User: The target is a universal stress protein from Noviherbaspirillum, or possibly one domain of it.

Target sequence: MKILIALDGSDCSKLVQKYVTTHPALFDAPHDCMALTVVPDVPPHAAAVVGKNVVTNYIREEAEKVLSPVRRFFEENGYNIKTQFKHGHAPEIIAETATKGAYDLIVMGSHGHSALGSLVTGSVTAKVLAYCKVPVLIVR

Starting binder: MEPRRDRRGNAFLFLDGSILLAPEERIPTTKRILSILTGVSEEELDRQIDWDRPVRFGGVVFLPSFPVSELDEVLAELDRILAELRQ

The two are predicted to dock like this:
């Protein structure tokens, strides 16, 4: 199976990382896992002021803030999980990546206040389901 | 691990509170994912799960496919399921 793991560096994303290490039947070989982070776009007015090169470097640096600890965590736990970053509006980018890459499963966290999280599943999750037909596993 | 039933007869297994949402076009893939997560065979899942209805299974919730226009209904169903699990 091809599995897309959406991470943003939050505490919820750290719970997703731990979930991966406790469920090797799904996330270890022969399954093909990709960890993806989506950096929000810089507002156009700010981009015009600072220039294209500054924006490109900023996005890369923000992505590495999320992905560098993720790569280290998975390596330390014996996982060979690939990492990637993209920029844009997270639900659309996640759905597009999962569809175009022929992923079988999307894994993402929930931002809840109760045992199963908030009764709002999170606007990102709901929007991902609206944009593609790939199953979504919500981890808490 | 063996499925249990709630007050309405829906089969479920407790599995750390994860939620699986999938369109009905992906039931074969969803079944495989559930089988891997729960350790329950796909044949047993077919006996225990009504794939046409929302199901709680091992802390995993399966909701059949829904159009974007039904998103509020999906969220309401999740609210109902969460309320039942707090009993």
């Amino acid at each position: 199976m091809k599995i897309l793991i959406a991470l943003d560096g939050s505490d919820c994303s750290k719970l997703v990382q731990k979930y991966v290490t406790t469920h090797p039947a799904l996330f270890d070989a022969p399954h093909d896992c990709m960890a993806l982070t989506v950096v929000p776009d810089v507002p156009p007015h700010a981009a015009a002021v600072v220039g294209k090169n500054v924006v490109t470097n900023y996005i890369r640096e923000e992505a590495e803030k999320v992905l560098s600890p993720v790569r280290r965590f998975f390596e330390e736990n014996g996982y060979n999980i690939k990492t990637q970053f993209k920029h844009g509006h997270a639900p659309e980018i996640i759905a597009e990546t999962a569809t175009k890459g022929a992923y079988d499963l999307i894994v993402m966290g929930s931002h809840g206040h109760s045992a199963l999280g908030s009764l709002v599943t999170g606007s990102v999750t709901a929007k991902v389901l609206a944009y593609c037909k790939v199953p979504v596993l919500i981890v808490r | 691990m063996e499925p249990r039933r709630d007050r309405r007869g829906n089969a479920f297994l407790f599995l750390d509170g994860s939620i699986l949402l999938a369109p009905e076009e992906r039931i074969p893939t969803t079944k495989r994912i559930l089988s891997i997560l729960t350790g329950v065979s796909e044949e047993e899942l077919d006996r225990q799960i009504d794939w046409d209805r929302p199901v709680r299974f091992g802390g995993v919730v399966f909701l059949p496919s829904f159009p974007v226009s039904e998103l509020d209904e999906v969220l309401a169903e999740l609210d109902r399921i969460l309320a039942e699990l707090r009993q």

Where does the binder sit?

Model: Its second strand pairs with the target's Val136 and Ile138, while its helices cover hydrophobic side chains on either side, including target Leu26, Leu105 and Ala126. All structures and outcomes here are computed from models, not measured.

User: Would Asp16→Tyr + Ser18→Leu + Ile36→Tyr likely compromise the binder's hold?

Model: Yes, the predicted hold weakens, and no reliable pose emerges. Binder Ser18 can no longer hydrogen-bond to target Tyr19, and bulky tyrosines replace Ile36, which rests on target Ala25 and Leu26, and the peripheral Asp16. Any of these could be responsible.

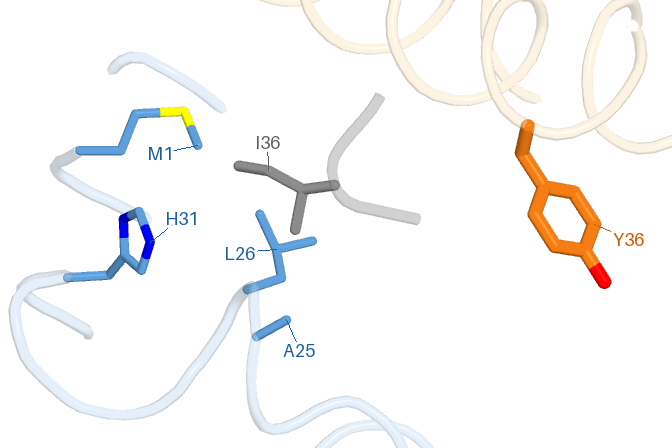
Ile36→Tyr overlaid on the parent's pose near target Ala25 and Leu26, with the old side chain gray, the new orange and target residues blue. Each close-up shows one of several predicted models, with close polar atoms joined by dashes; the text follows the consensus of the predictions, so the two can differ.

User: Is it true that Ser18→Phe + Ile33→Thr + Leu37→Glu would leave binding unaffected?

Model: No, predicted binding drops, and the pose is uncertain. In the parent, first-helix Ile33 covers target Met1 and Leu105, and Leu37 covers Leu26. Polar replacements probably suit that greasy patch poorly, though losing the Ser18 hydroxyl may contribute.

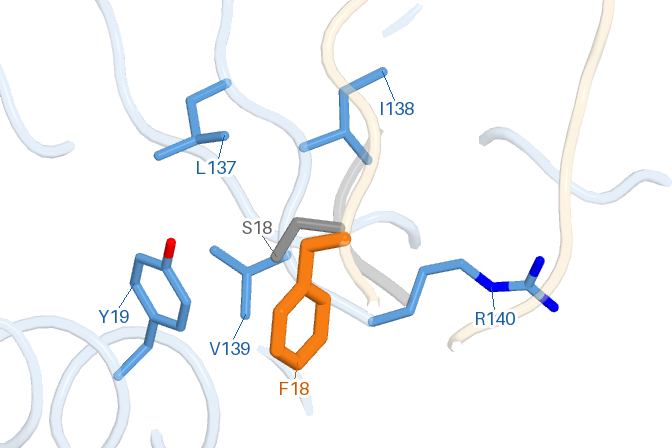
Ser18→Phe beside target Tyr19 and Leu137 to Arg140.

User: Characterise the effect of Ile19→Val.

Model: Neutral: modelled binding is about the same. This strand residue bonds to target Ile138 through its backbone, which valine does equally well. Elsewhere, binder Arg86 reaches target Arg140, while the Ser18 hydrogen bond and Leu21's packing against target Ile138 lapse.

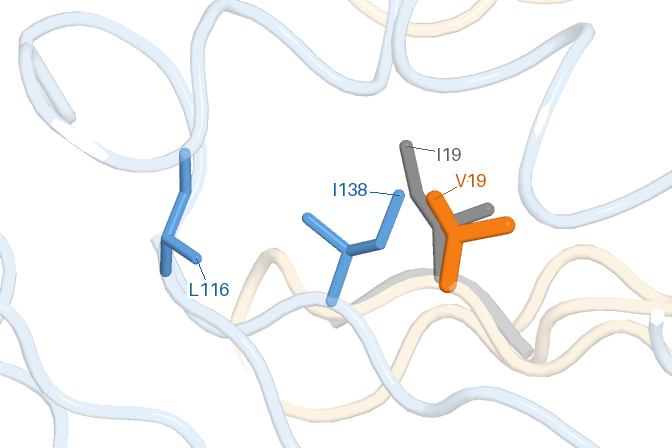
Ile19→Val with target Leu116 and Ile138.

User: Gain, loss or no change from Arg26→Gln + Gly58→Asp + Ser65→Pro?

Model: No change is predicted. In its loop, Gln26 keeps arginine's contact with target Pro135 and adds a hydrogen bond to the Lys133 backbone. The other two loop positions make no lasting target contact before or after.

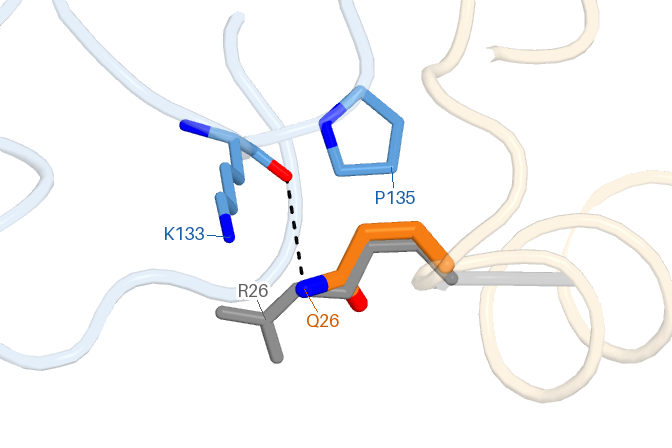
Arg26→Gln next to target Lys133 and Pro135.

User: Would Leu71→Glu + Leu82→Ile + Leu85→Tyr likely loosen the hold?

Model: Unlikely; it probably stays the same. In the binder's third helix, position 71 trades target Ala126 for Ala130 and a salt bridge with Lys127, while Val74 and Leu78 take over Ala126. Position 82 leaves target Leu119, and 85 stays out of contact. Gains and losses may cancel, and the starting design remains the parent.

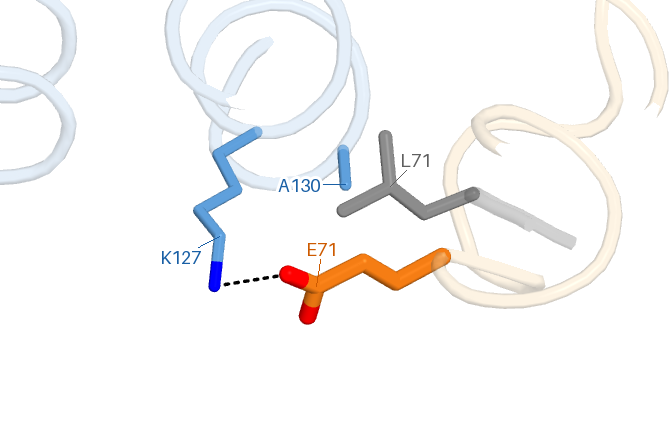
Leu71→Glu by target Lys127 and Ala130, with the old binder overlaid on the new pose.

User: Is it true that Arg53→Ala would leave binding unaffected?

Model: No, predicted binding rises sharply, and this mutant becomes the parent. Neither side chain at this loop position holds the target, so the effect seems indirect. The pose shifts and binder Met1 settles against target Ala95, Glu96 and Tyr131, while the Ser18 hydrogen bond and Arg26's contact with target Pro135 disappear. The contacts don't reveal why it moves.

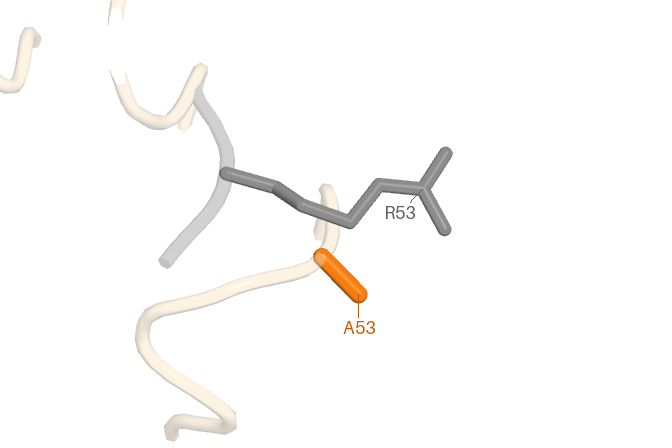
Arg53→Ala, with no target residue near enough to draw.

User: Characterise the effect of Pro3→Leu + Arg5→Leu + Ile27→Val.

Model: Strongly unfavourable in the prediction, with no dependable pose. Only Pro3, in the binder's N-terminal loop, has steady target contacts in the parent, lying against Ala130 and Tyr131. Its rigid ring may help position that loop.

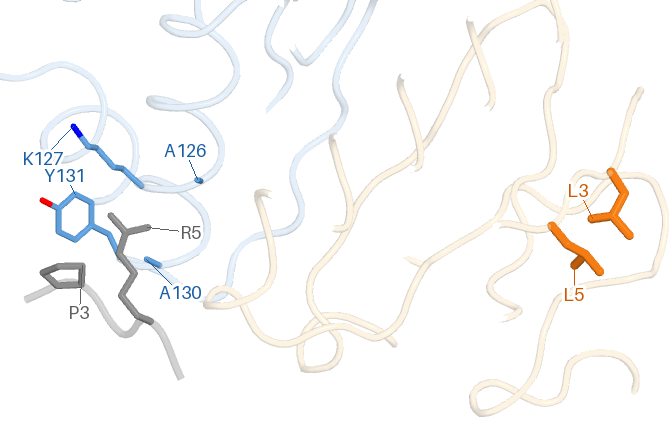
Pro3→Leu + Arg5→Leu overlaid on the parent's pose near target Ala130 and Tyr131.

User: Gain, loss or no change from Pro3→Leu + Arg5→Leu + Leu78→Met?

Model: A large predicted loss. The pose shifts, Leu3 lacks proline's contacts, and binder Met1 leaves all three target partners. Positions 5 and 78 stay unengaged, and Arg26's return to target Pro135 evidently cannot compensate.

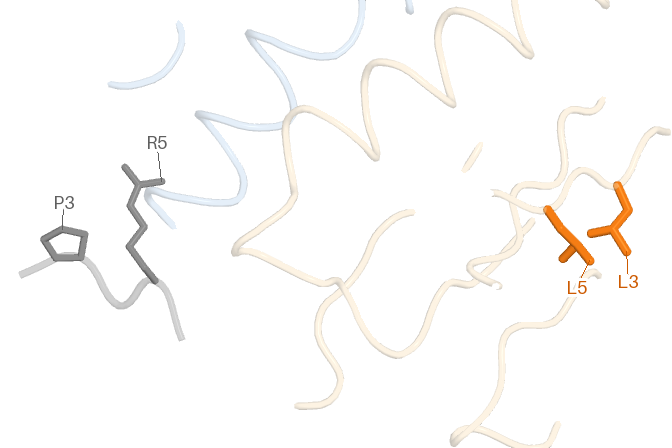
Pro3→Leu + Arg5→Leu, with the old binder overlaid on the new pose and no target residue close enough to show.

User: Would Pro3→Leu + Arg5→Leu + Arg26→Met likely compromise the hold?

Model: Yes, severely, according to the model. The pose moves, and binder Met1 and Leu3 are both off the target. Met26 touches target Lys133 and Pro135 but cannot supply arginine's hydrogen bond to the Lys133 backbone.

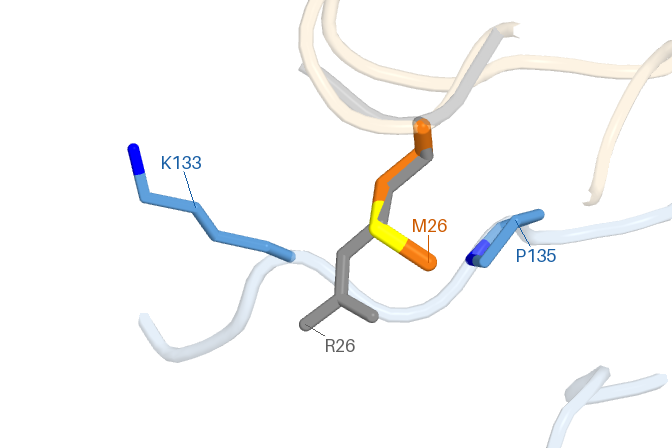
Arg26→Met against target Lys133 and Pro135.

User: Is it true that Pro3→Leu alone would leave binding unaffected?

Model: No, predicted binding falls steeply. This mutation suffices to shift the pose and detach both position 3 and binder Met1, despite added contacts from Arg26 to target Pro135 and Thr29 to target Asp104. In this parent, proline apparently keeps the N-terminus seated.

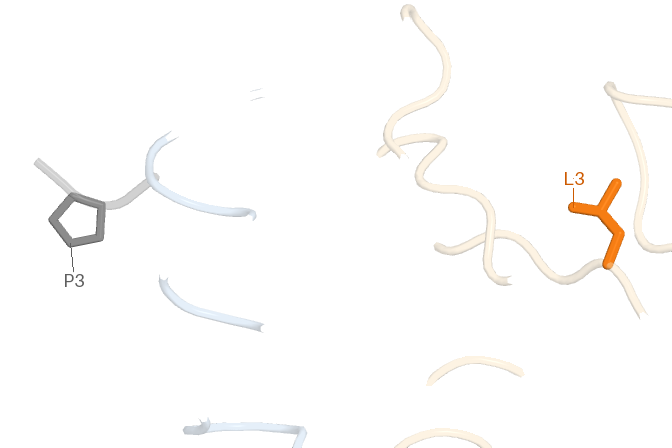
Pro3→Leu, with the old binder overlaid on the new pose and no target residue within drawing range.

User: Characterise the effect of Arg26→Met alone.

Model: Very unfavourable: computed binding suffers badly. Methionine gives up both the hydrogen bond and the packing with target Lys133, touching only Pro135, and binder Met1 again lets go. A hydrogen-bond donor here may steady this pose.

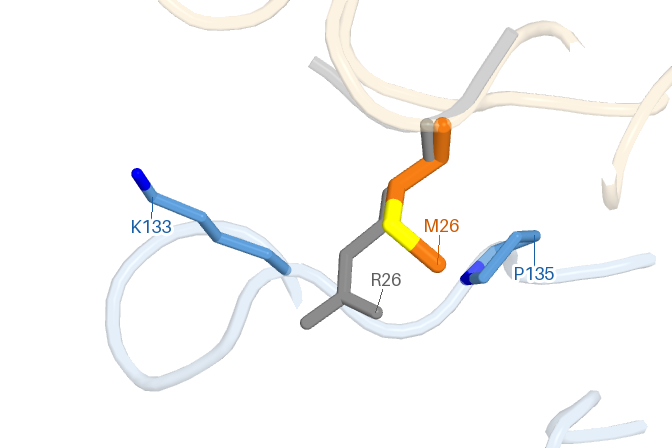
Arg26→Met alongside target Lys133 and Pro135.

User: Gain, loss or no change from Leu78→Met?

Model: A large loss is predicted. Neither residue at this third-helix position has a steady target contact, yet binder Met1 slips off target Ala95 and Glu96. Altered packing within the binder is possible, but the contacts leave the cause open.

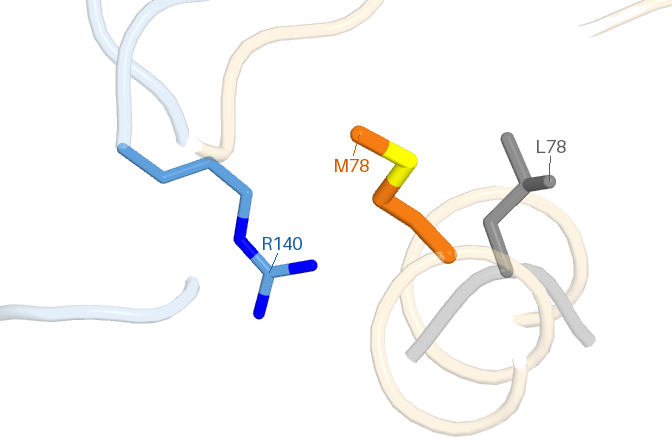
Leu78→Met with target Arg140.

User: Would Pro3→Leu + Arg5→Leu + Gly9→Ile likely compromise the hold?

Model: Unlikely; the predicted hold tightens, making this the new parent. Leu3 covers target Lys127 as well as Ala130 and Tyr131. Binder Met1 adds target Glu92, and Arg7 hydrogen-bonds to the Ala130 backbone, though Arg26 loses its packing on target Lys133. Leu5 and first-strand Ile9, previously unengaged positions, graze target Ala130 and Leu129 respectively.

The same two leucines fare badly with other partners, so Ile9 plausibly helps seat the loop, perhaps by restricting a backbone that glycine leaves flexible. No mutant tests it alone.

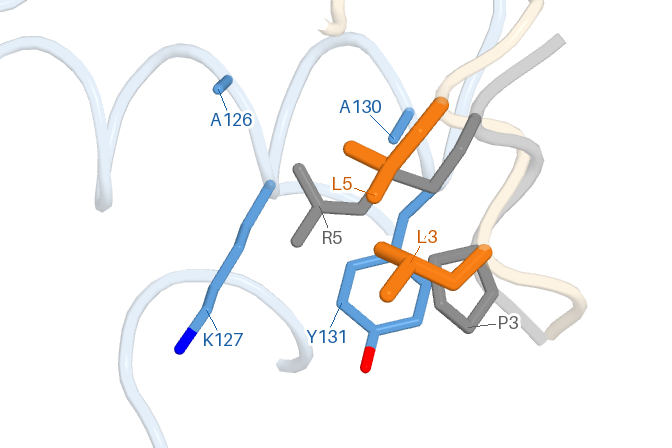
Pro3→Leu + Arg5→Leu by target Ala126, Lys127, Ala130 and Tyr131.

User: Is it true that Leu5→Ile + Pro23→Ser + Val68→Thr would leave binding unaffected?

Model: No, binding is expected to drop. Ile5 loses the light touch on target Ala130, strand residue Ser23 keeps target Lys133 but loses Pro135, and polar Thr68 only skims target Ala126 and Leu129, where valine fits closely. Reduced hydrophobic packing probably outweighs the new contacts of binder Glu25 and Arg26 with target Lys133.

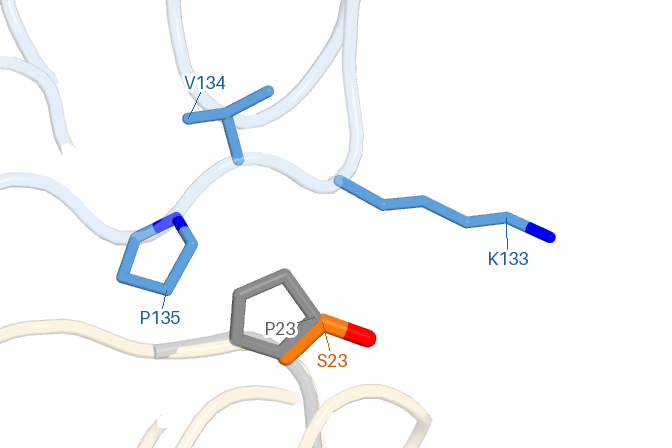
Pro23→Ser near target Lys133, Val134 and Pro135.

User: Characterise the effect of Leu3→Ile + Phe14→Gln + Gly17→Asn.

Model: Markedly unfavourable in the model. Ile3 keeps only target Tyr131, perhaps because its branching reduces its reach. Gln14, in the first strand, loses phenylalanine's faint contact with target Leu137 and may unsettle the binder's fold. Asn17 still hydrogen-bonds to target Arg140 and adds packing there. Their separate effects are unresolved.

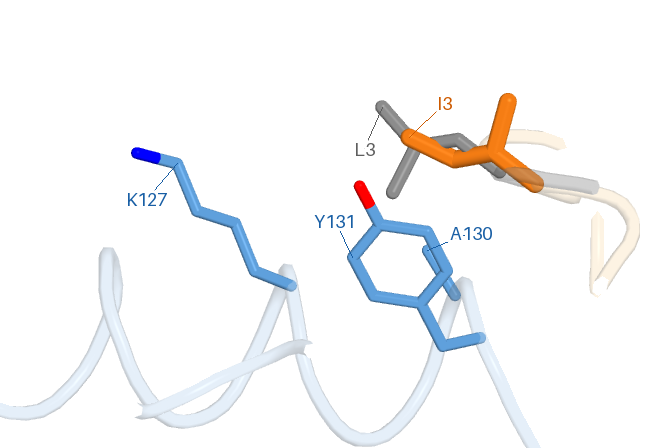
Leu3→Ile with target Lys127, Ala130 and Tyr131.

User: Gain, loss or no change from Asp72→Asn?

Model: Essentially no predicted change, so the parent stays. Third-helix Asp72 only brushes target Ser118 and Gly122, and asparagine adds equally faint contacts with Leu119 and Ser123. Charge seems unimportant at this fringe.

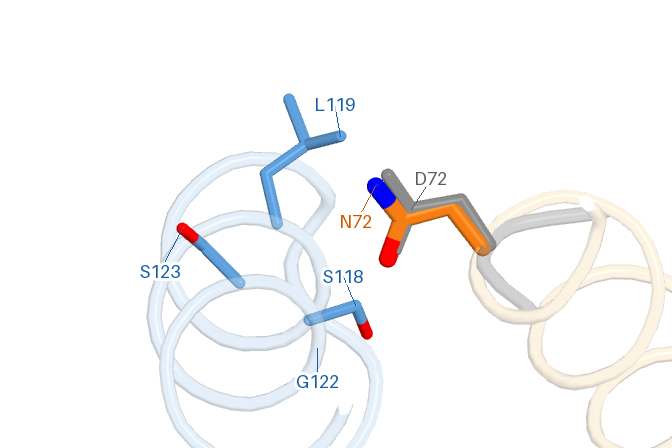
Asp72→Asn near target Ser118, Leu119, Gly122 and Ser123.

User: Which design is best overall?

Model: The one carrying Pro3→Leu + Arg5→Leu + Gly9→Ile + Arg53→Ala. Its modelled interface is confident, and its predicted binding is far better than the starting design's.

Final binder: MELRLDRRINAFLFLDGSILLAPEERIPTTKRILSILTGVSEEELDRQIDWDAPVRFGGVVFLPSFPVSELDEVLAELDRILAELRQ

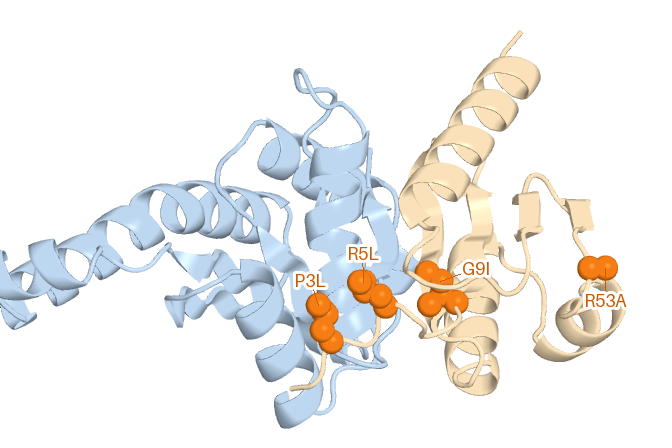
The whole final complex, with the target pale blue, the binder pale orange and side chains changed from the start as orange spheres.

User: What does this target want from a binder?

Model: The predictions favour a strand whose backbone, at binder positions 19 and 21, pairs with target Ile138 and Val136, with isoleucine or valine acceptable at 19. Hydrophobic side chains flank it: binder Leu20 on target Leu137, Pro23 on Pro135, Ile33, Ile36 and Leu37 across the Leu105 and Leu26 patch, and Val68 on Ala126 and Leu129. Polar contacts complete the rim, with binder Glu25 and Arg26 meeting target Lys133, and Asp79 meeting Arg140.

They also favour a seated N-terminus, with binder Met1 and position 3 against target Tyr131 and its neighbours. That arrangement appears with Ala53, and leucine at 3 is favoured only in the company of Leu5 and Ile9. Avoid Pro3→Leu on its own, methionine at 26 or 78, and, more tentatively, polar replacements on the hydrophobic patches.